Reshaping a nanobody against bacterial thioredoxin

The nanobody covers a patch of bacterial thioredoxin where two helical stretches present hydrophobic side chains among acidic ones, with strand and loop residues alongside. Every structure and outcome here comes from computation, and binding has not been measured.

Target sequence: MVLKFTDANFEDEVINSDMPVLVDFWAEWCGPCRMIAPIIERLAIDYLGQVKVGKLNVDENRETAIALGIMSIPTVMIFKDGKVLDTIIGYQPENVFREKIEKALKK

Starting nanobody: QVQLVETGGGLVQPGGSLRLSCTASGFLFILRTMTWYRQAPGKQRELVAVIKPLKGETNYTDSVRGRFTISRDNTKNMVYLQMNSLKPEDTAVYYCNVKGNTSWGQGTQVTVSS

Modelled complex:
């Protein structure tokens, strides 16, 4: 289950999360964002209870996107303990996402 | 690595004003809720004011509403507390903090006395 992150819930759901959070930054006009969507969905299932997985629409949530310096999409960020651990820009194969998740789970 | 430094306290007469400053570092300030707390001698630390990130919605404990104003400067990573119409019961050490953090700075002493 891929969560919906917004300007209103980002601090509580992402920054203050007890577990690592993967955030997919996307927009409706972004064709390549569709290419990673199935990957994000698989990650949400496979890491349920270990990593919170969600997406944030940058057109609807401009304040968070600007604050994080999102300059292009798709961009995926992994947060842990309120900090950005990793940023993945553009399309990448699924193993790249899994490698970064596994690093976040190790601490 | 959260660091919070409070300044601007002092001695002031009843009815007076002070502006407290909080310099913050070690976290994503622009995305975090910031708070002011105070602790009078022999009492528990109590919440004074809250300012949310982004749109900057604020809230206050009832005893200071209308007299105190919390604000933030995201470019300087600073939080302020403008305190007006000060009363002796406002005497306390004032602390800023970031939501979820359990460590405290040294605080800044505010003394309201005639």
């Amino acid at each position: 289950m891929v969560l919906k992150f917004t300007d209103a819930n980002f601090e509580d759901e992402v920054i203050n999360s007890d577990m690592p959070v993967l955030v997919d930054f996307w927009a409706e006009w972004c064709g390549p964002c569709r290419m990673i969507a199935p990957i994000i969905e698989r990650l949400a299932i496979d890491y349920l209870g270990q990593v919170k997985v969600g997406k944030l629409n940058v057109d609807e949530n401009r304040e968070t996107a600007i604050a994080l310096g999102i300059m292009s999409i798709p961009t995926v960020m992994i947060f842990k303990d309120g900090k950005v651990l990793d940023t993945i820009i553009g399309y990448q194969p699924e193993n790249v996402f899994r490698e970064k998740i596994e690093k976040a789970l190790k601490k | 690595q959260v660091q919070l430094v409070e300044t601007g306290g002092g001695l002031v007469q009843p009815g007076g004003s002070l502006r407290l400053s909080c310099t913050a570092s070690g976290f994503l300030f622009i995305l975090r809720t910031m708070t002011w707390y105070r602790q009078a001698p022999g009492k528990q630390r109590e919440l004074v004011a809250v300012i949310k990130p982004l749109k900057g919605e604020t809230n206050y404990t009832d005893s200071v509403r209308g007299r105190f104003t919390i604000s933030r400067d995201n470019t300087k990573n600073m939080v302020y507390l403008q305190m007006n119409s000060l009363k002796p019961e406002d005497t306390a050490v004032y602390y800023c903090n970031v939501k979820g953090n359990t460590s405290w700075g040294q605080g800044t002493q505010v003394t309201v006395s005639s």

Numbering runs sequentially along each chain, not by an antibody scheme. All swaps are in the binder, and each mutant is built on and compared with the template, the best design so far.

Q: L31 in CDR1 rests against target F10, I15, A67 and L68. What does L31R do?

A: It is predicted to destabilize the complex greatly, and no reliable binding arrangement emerges. A charged side chain probably sits poorly among these hydrophobic groups.

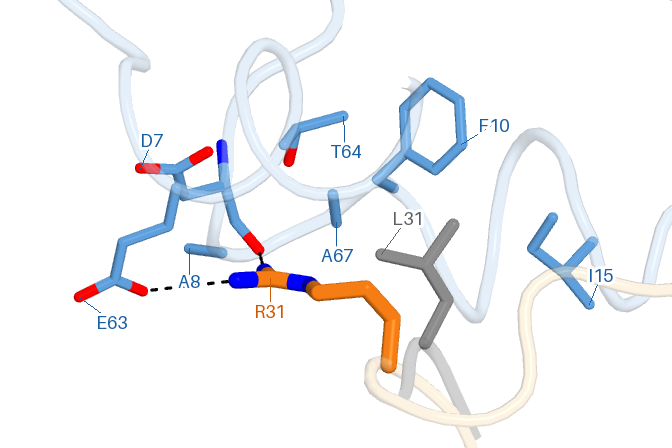
L31R near target F10, I15 and A67, with the old side chain gray, the new one orange and target residues blue. Here and below, any dashes link polar atoms that lie close in one sampled model; the text follows the consensus of the predictions, so the two can differ.

Q: Binder L31 meets that hydrophobic cluster, while in CDR2, P53 touches target E11 and L54 touches target D7 and E63. How do L31Q, P53R and L54V fare together?

A: The calculation strongly disfavors them and cannot place the binder with confidence. Polar glutamine at 31 is a plausible cause, though the swaps cannot be separated.

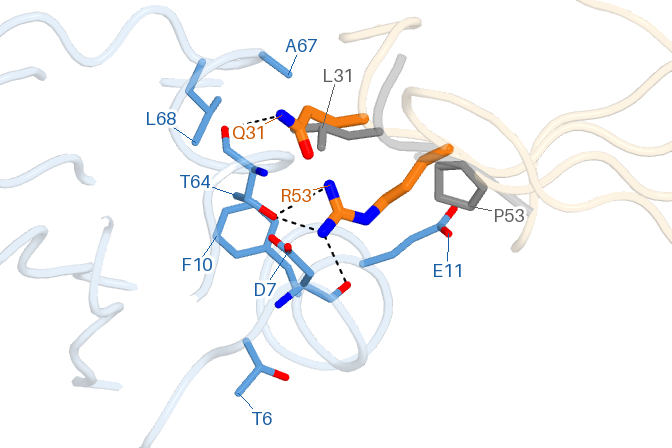
L31Q and P53R near target F10, E11 and L68.

Q: Binder P53 lies against target E11. What follows from P53L?

A: The swap is disfavored. The binder's placement becomes uncertain, so contacts offer no explanation; proline's rigid ring may help shape CDR2.

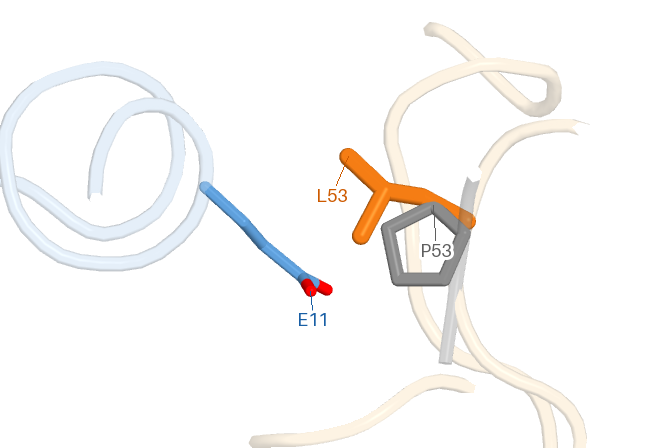
P53L beside target E11.

Q: Binder I30 leans on target A67. What happens with I30A?

A: It is predicted to stabilize the complex and becomes the template. Alanine only grazes A67, binder L31 gains target T64, and binder K99 loses its salt bridge to target D12. Removing a branched side chain may let CDR1 settle differently.

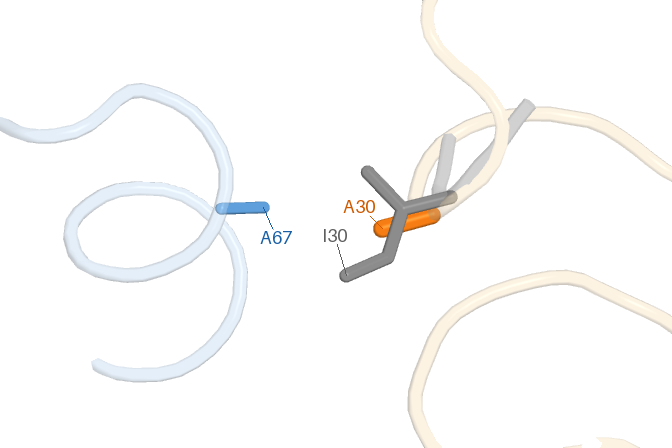
I30A beside target A67.

Q: Binder L54 contacts target D7 and E63, while G100 in CDR3 has no consistent partner. What about L54F with G100K?

A: The calculation favors the pair, and both are kept. F54 retains leucine's partners. K100 lies against target N16, hydrogen-bonds to its backbone and forms a salt bridge with target D18. Binder R32 adds packing against target E11, while binder L31 and P53 ease away from target I15 and E11, respectively. Lysine's reach and charge plausibly suit this acidic edge, but phenylalanine may also contribute.

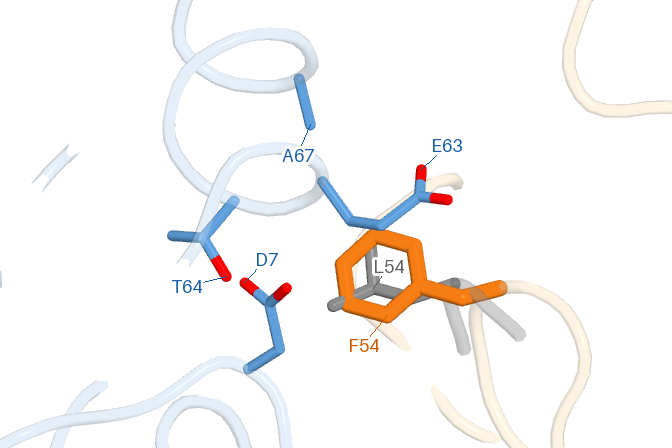
L54F near target D7, E63 and T64.

Q: Binder G26 has no regular contact, and K100 engages target N16 and D18. How do G26E and K100H compare?

A: They are predicted to destabilize the complex. E26 brushes target G82, and H100 touches N16 without the hydrogen bond or the D18 bridge. Binder K99 regains target D12, but R32 loses its packing and bridge with target E11. Shorter, mostly neutral histidine probably cannot replace lysine here.

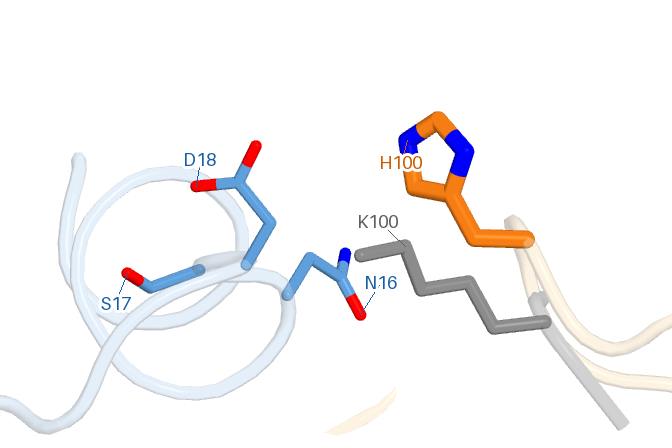
K100H near target N16, S17 and D18.

Q: Binder L28 skims target I15, L68, F79 and G82, A30 grazes target A67, and T102 has no lasting contact. What do L28M, A30L and T102P do?

A: They are favored, and all three enter the template. M28 settles against F79 and L30 against A67, while P102 still lacks a partner. Closer hydrophobic packing is a likely reason, although no single swap can be credited.

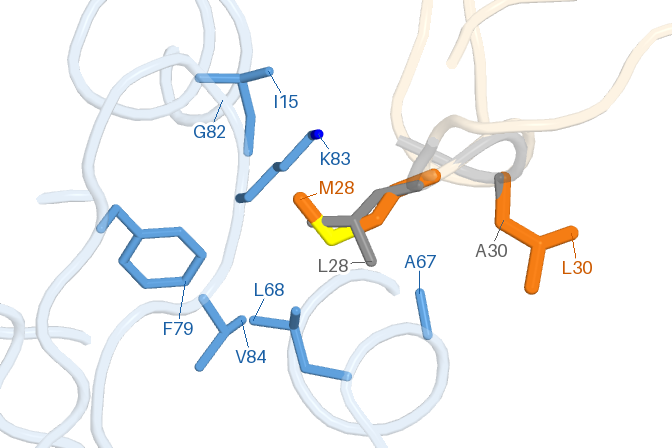
L28M and A30L near target A67, L68 and F79.

Q: Binder L30 now touches target A67; L31 touches target T64, A67 and L68; and F54 touches target D7, E63 and T64. What comes of L30Q, L31I and F54M?

A: The mutant is strongly disfavored. Q30 hardly reaches A67, I31 shifts to target F10 and I15, M54 keeps only E63, and binder M28 loses target F79. Added polarity and altered shapes seem to disturb packing across both loops.

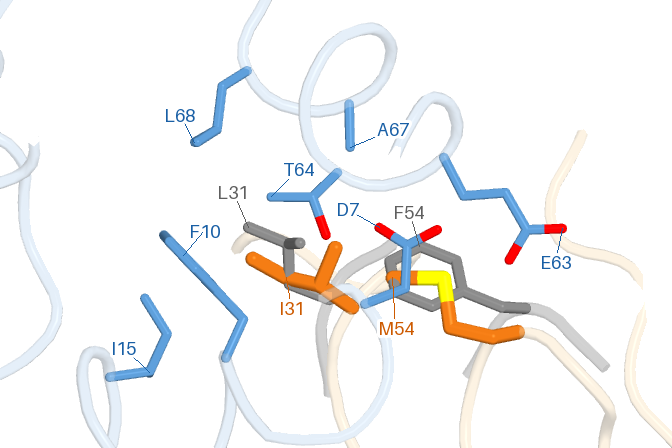
L31I and F54M near target F10, I15 and E63.

Q: Binder K99 only brushes target D12 and N16. What does K99W change?

A: It is predicted to destabilize the complex. Tryptophan makes glancing contacts with target E11, D12 and N16, while binder K100 loses its N16 hydrogen bond and D18 bridge. The bulky ring apparently unsettles its neighbor.

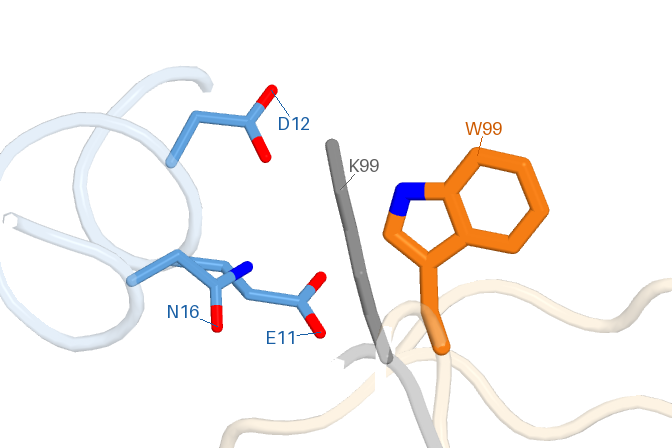
K99W near target E11, D12 and N16.

Q: Binder L30 meets target A67; R32 bridges to target E11, touches I15 and hydrogen-bonds to N16; and T33 hydrogen-bonds to E11 through both backbone and side chain. How do L30M, R32K and T33A fare?

A: A large destabilization is predicted. M30 keeps A67, and K32 keeps I15 and N16, but the salt bridge and side-chain hydrogen bond to E11 vanish. Weaker engagement of that glutamate is the likely cost.

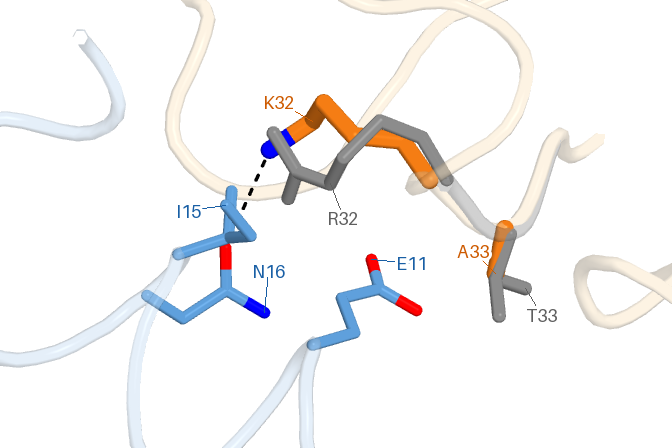
R32K and T33A near target E11, I15 and N16.

Q: Binder T33 hydrogen-bonds to target E11. What is the effect of T33H?

A: The calculation disfavors it. Histidine preserves the bonds and adds packing against E11, yet binder F54 loses target D7. Binder M28 and K99 gain contacts, so the contacts give no clear explanation.

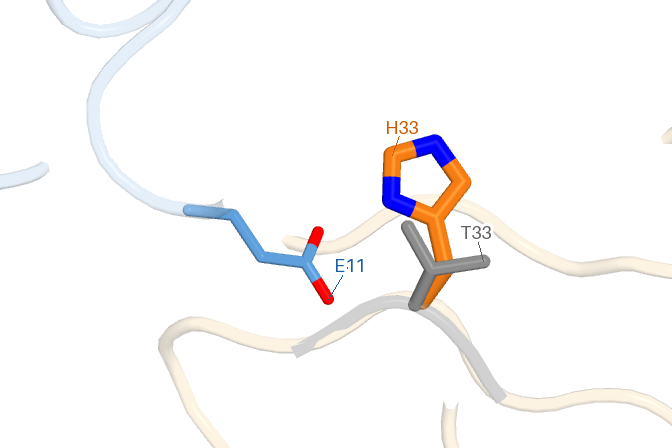
T33H beside target E11.

Q: Binder L30 contacts target A67, P53 grazes target E11, and F54 covers target D7, E63 and T64. What about L30I, P53H and F54Y?

A: Together they are predicted to destabilize the complex. I30 keeps A67, H53 finds no stable partner, and Y54 lies on target D7 and A8, away from E63 and T64. Losing proline may redirect the loop.

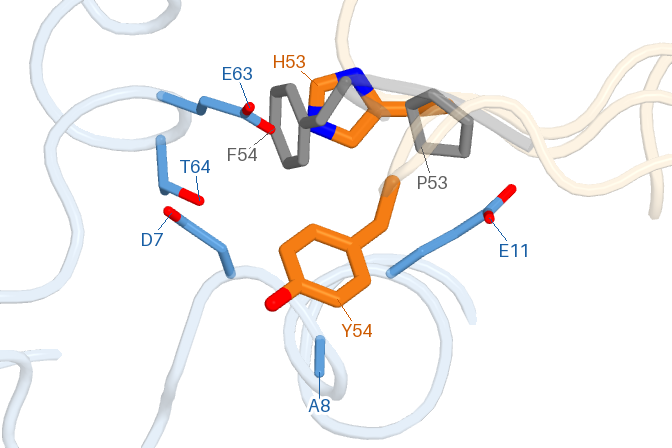
P53H and F54Y near target D7, A8 and E11.

Q: Binder F54 sits on target D7, E63 and T64, and K100 holds target N16 and D18. What happens with F54Y and K100S?

A: The pair is heavily disfavored. Y54 keeps D7 and E63 and hydrogen-bonds to T64, whereas S100 scarcely reaches N16. Losing lysine's interactions probably matters, even though binder K99 recovers its bridge to target D12.

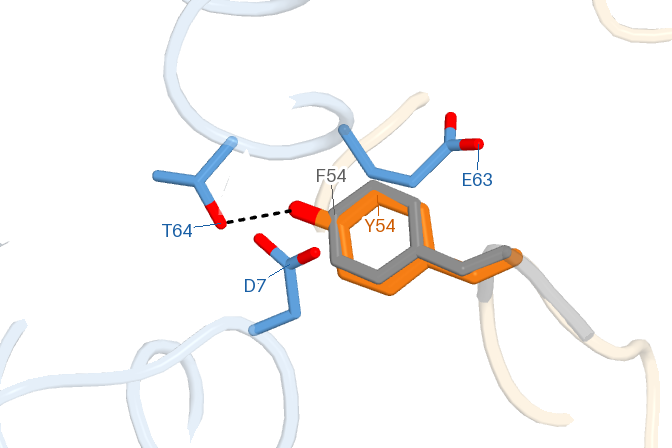
F54Y near target D7, E63 and T64.

Q: Binder M28 touches target F79; R32 engages target E11, I15 and N16; and K100 engages target N16 and D18. What do M28Q, R32H and K100Q do?

A: They are predicted to destabilize the complex severely, leaving no trustworthy placement. Removing two positive charges facing an acidic surface is a plausible cause, as is making position 28 polar.

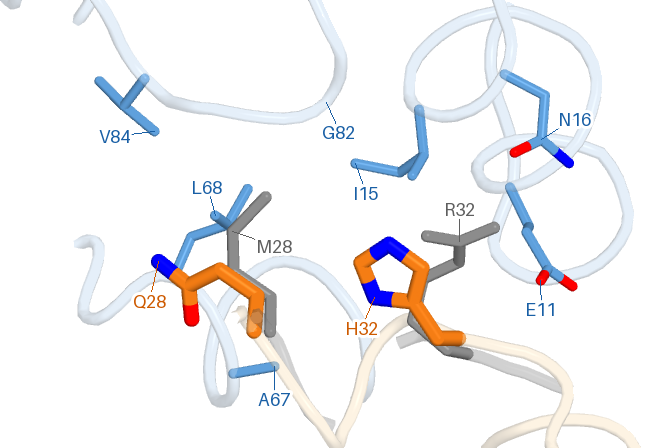
M28Q and R32H near target E11, I15 and N16.

Q: Binder R32 bonds to target E11 and N16, and F54 spans target D7, E63 and T64. How do R32L and F54L compare?

A: The calculation strongly disfavors them. L32 rests against target E11 and I15 without polar bonds, and L54 keeps only E63. Hydrophobic contact at 32 seemingly cannot replace arginine's charged tip, though the smaller residue at 54 may add to the cost.

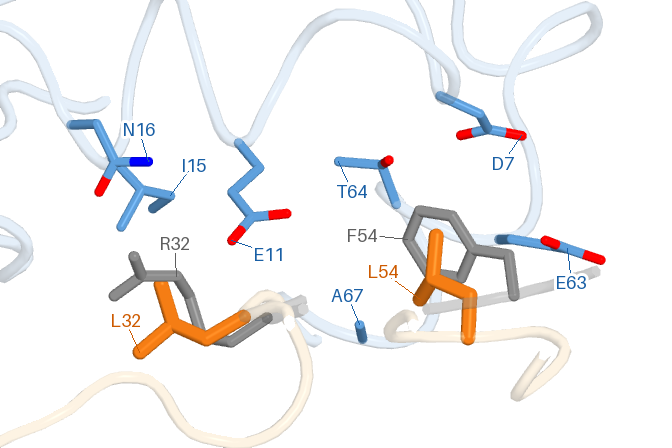
R32L and F54L near target E11, N16 and E63.

Q: Binder M28 meets target F79; F54 meets target D7, E63 and T64; and K100 meets target N16 and D18. What follows from M28L, F54L and K100G?

A: These returns to the starting residues are strongly disfavored. L28 only skims F79, L54 loses T64, and G100 makes no lasting contact. This suggests the template's three side chains matter as a group.

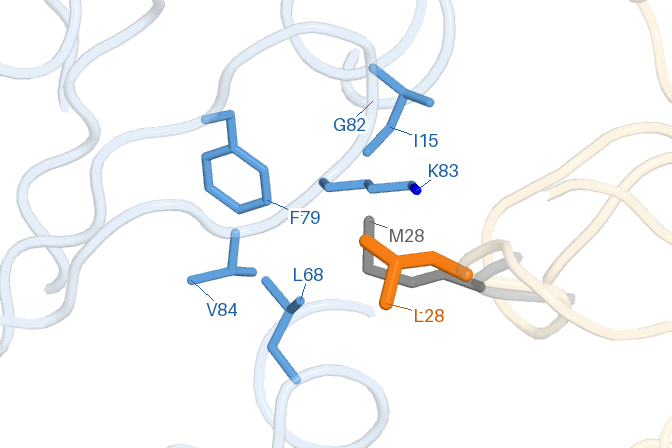
M28L near target I15, F79 and G82.

Q: Binder T33 offers its backbone and hydroxyl to target E11. What does T33S do?

A: Predicted stability is essentially unchanged, and the template keeps threonine. Serine makes the same hydrogen bonds, suggesting that threonine's methyl group adds little.

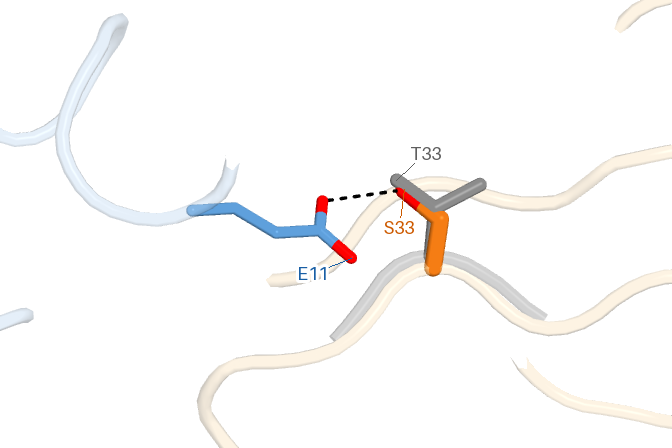
T33S beside target E11.

Q: Binder L31 lies on target T64, A67 and L68, and F54 on target D7, E63 and T64. What comes of L31P with F54Y?

A: The pair is predicted to destabilize the complex greatly. P31 touches only target I15, while Y54 keeps E63, hydrogen-bonds to T64 and loses D7. Proline probably lacks leucine's reach and may distort CDR1.

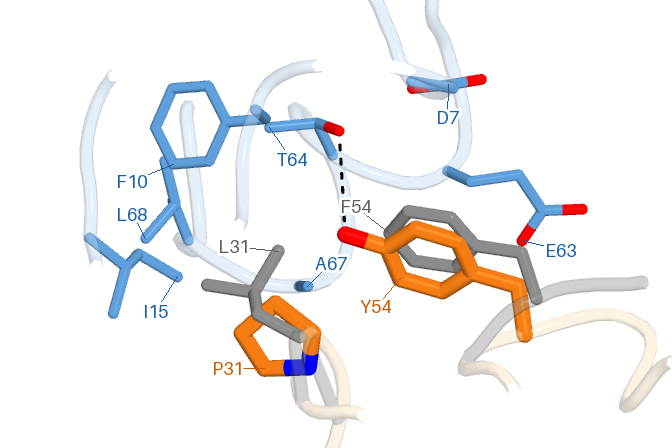
L31P and F54Y near target I15, E63 and T64.

The best design carries L28M, I30L, L54F, G100K and T102P. The calculation favors it strongly over the start and models its interface with confidence.

Final nanobody: QVQLVETGGGLVQPGGSLRLSCTASGFMFLLRTMTWYRQAPGKQRELVAVIKPFKGETNYTDSVRGRFTISRDNTKNMVYLQMNSLKPEDTAVYYCNVKKNPSWGQGTQVTVSS

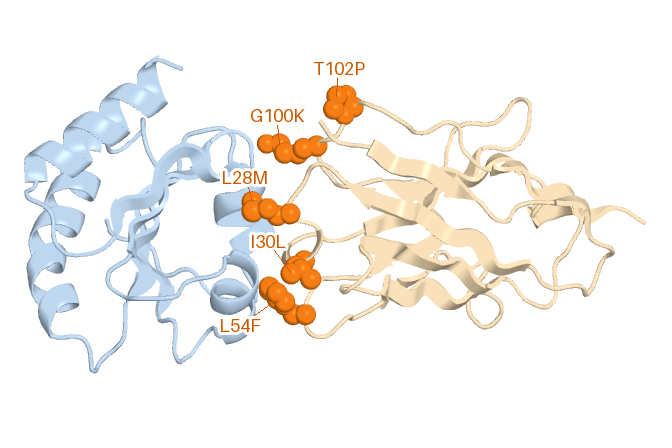
The final complex, with the target pale blue, the binder pale orange and side chains that differ from the start as orange spheres.

The predictions favor a binder that pairs hydrophobic packing with well-placed positive charge. In CDR1, that means leucine at 31 against target T64, A67 and L68, arginine at 32 for target E11 and N16, and threonine or serine at 33 for E11. Lysine at 100 suits target N16 and D18. Methionine at 28 on target F79, leucine at 30 on target A67 and phenylalanine at 54 on target D7, E63 and T64 complete the interface, although these three and the lysine are favored only as parts of combined swaps.

The predictions argue against charged or polar residues or proline at 31, histidine at 33, replacing proline at 53, a bulky ring at 99, and giving up the salt bridges made by binder R32 and K100.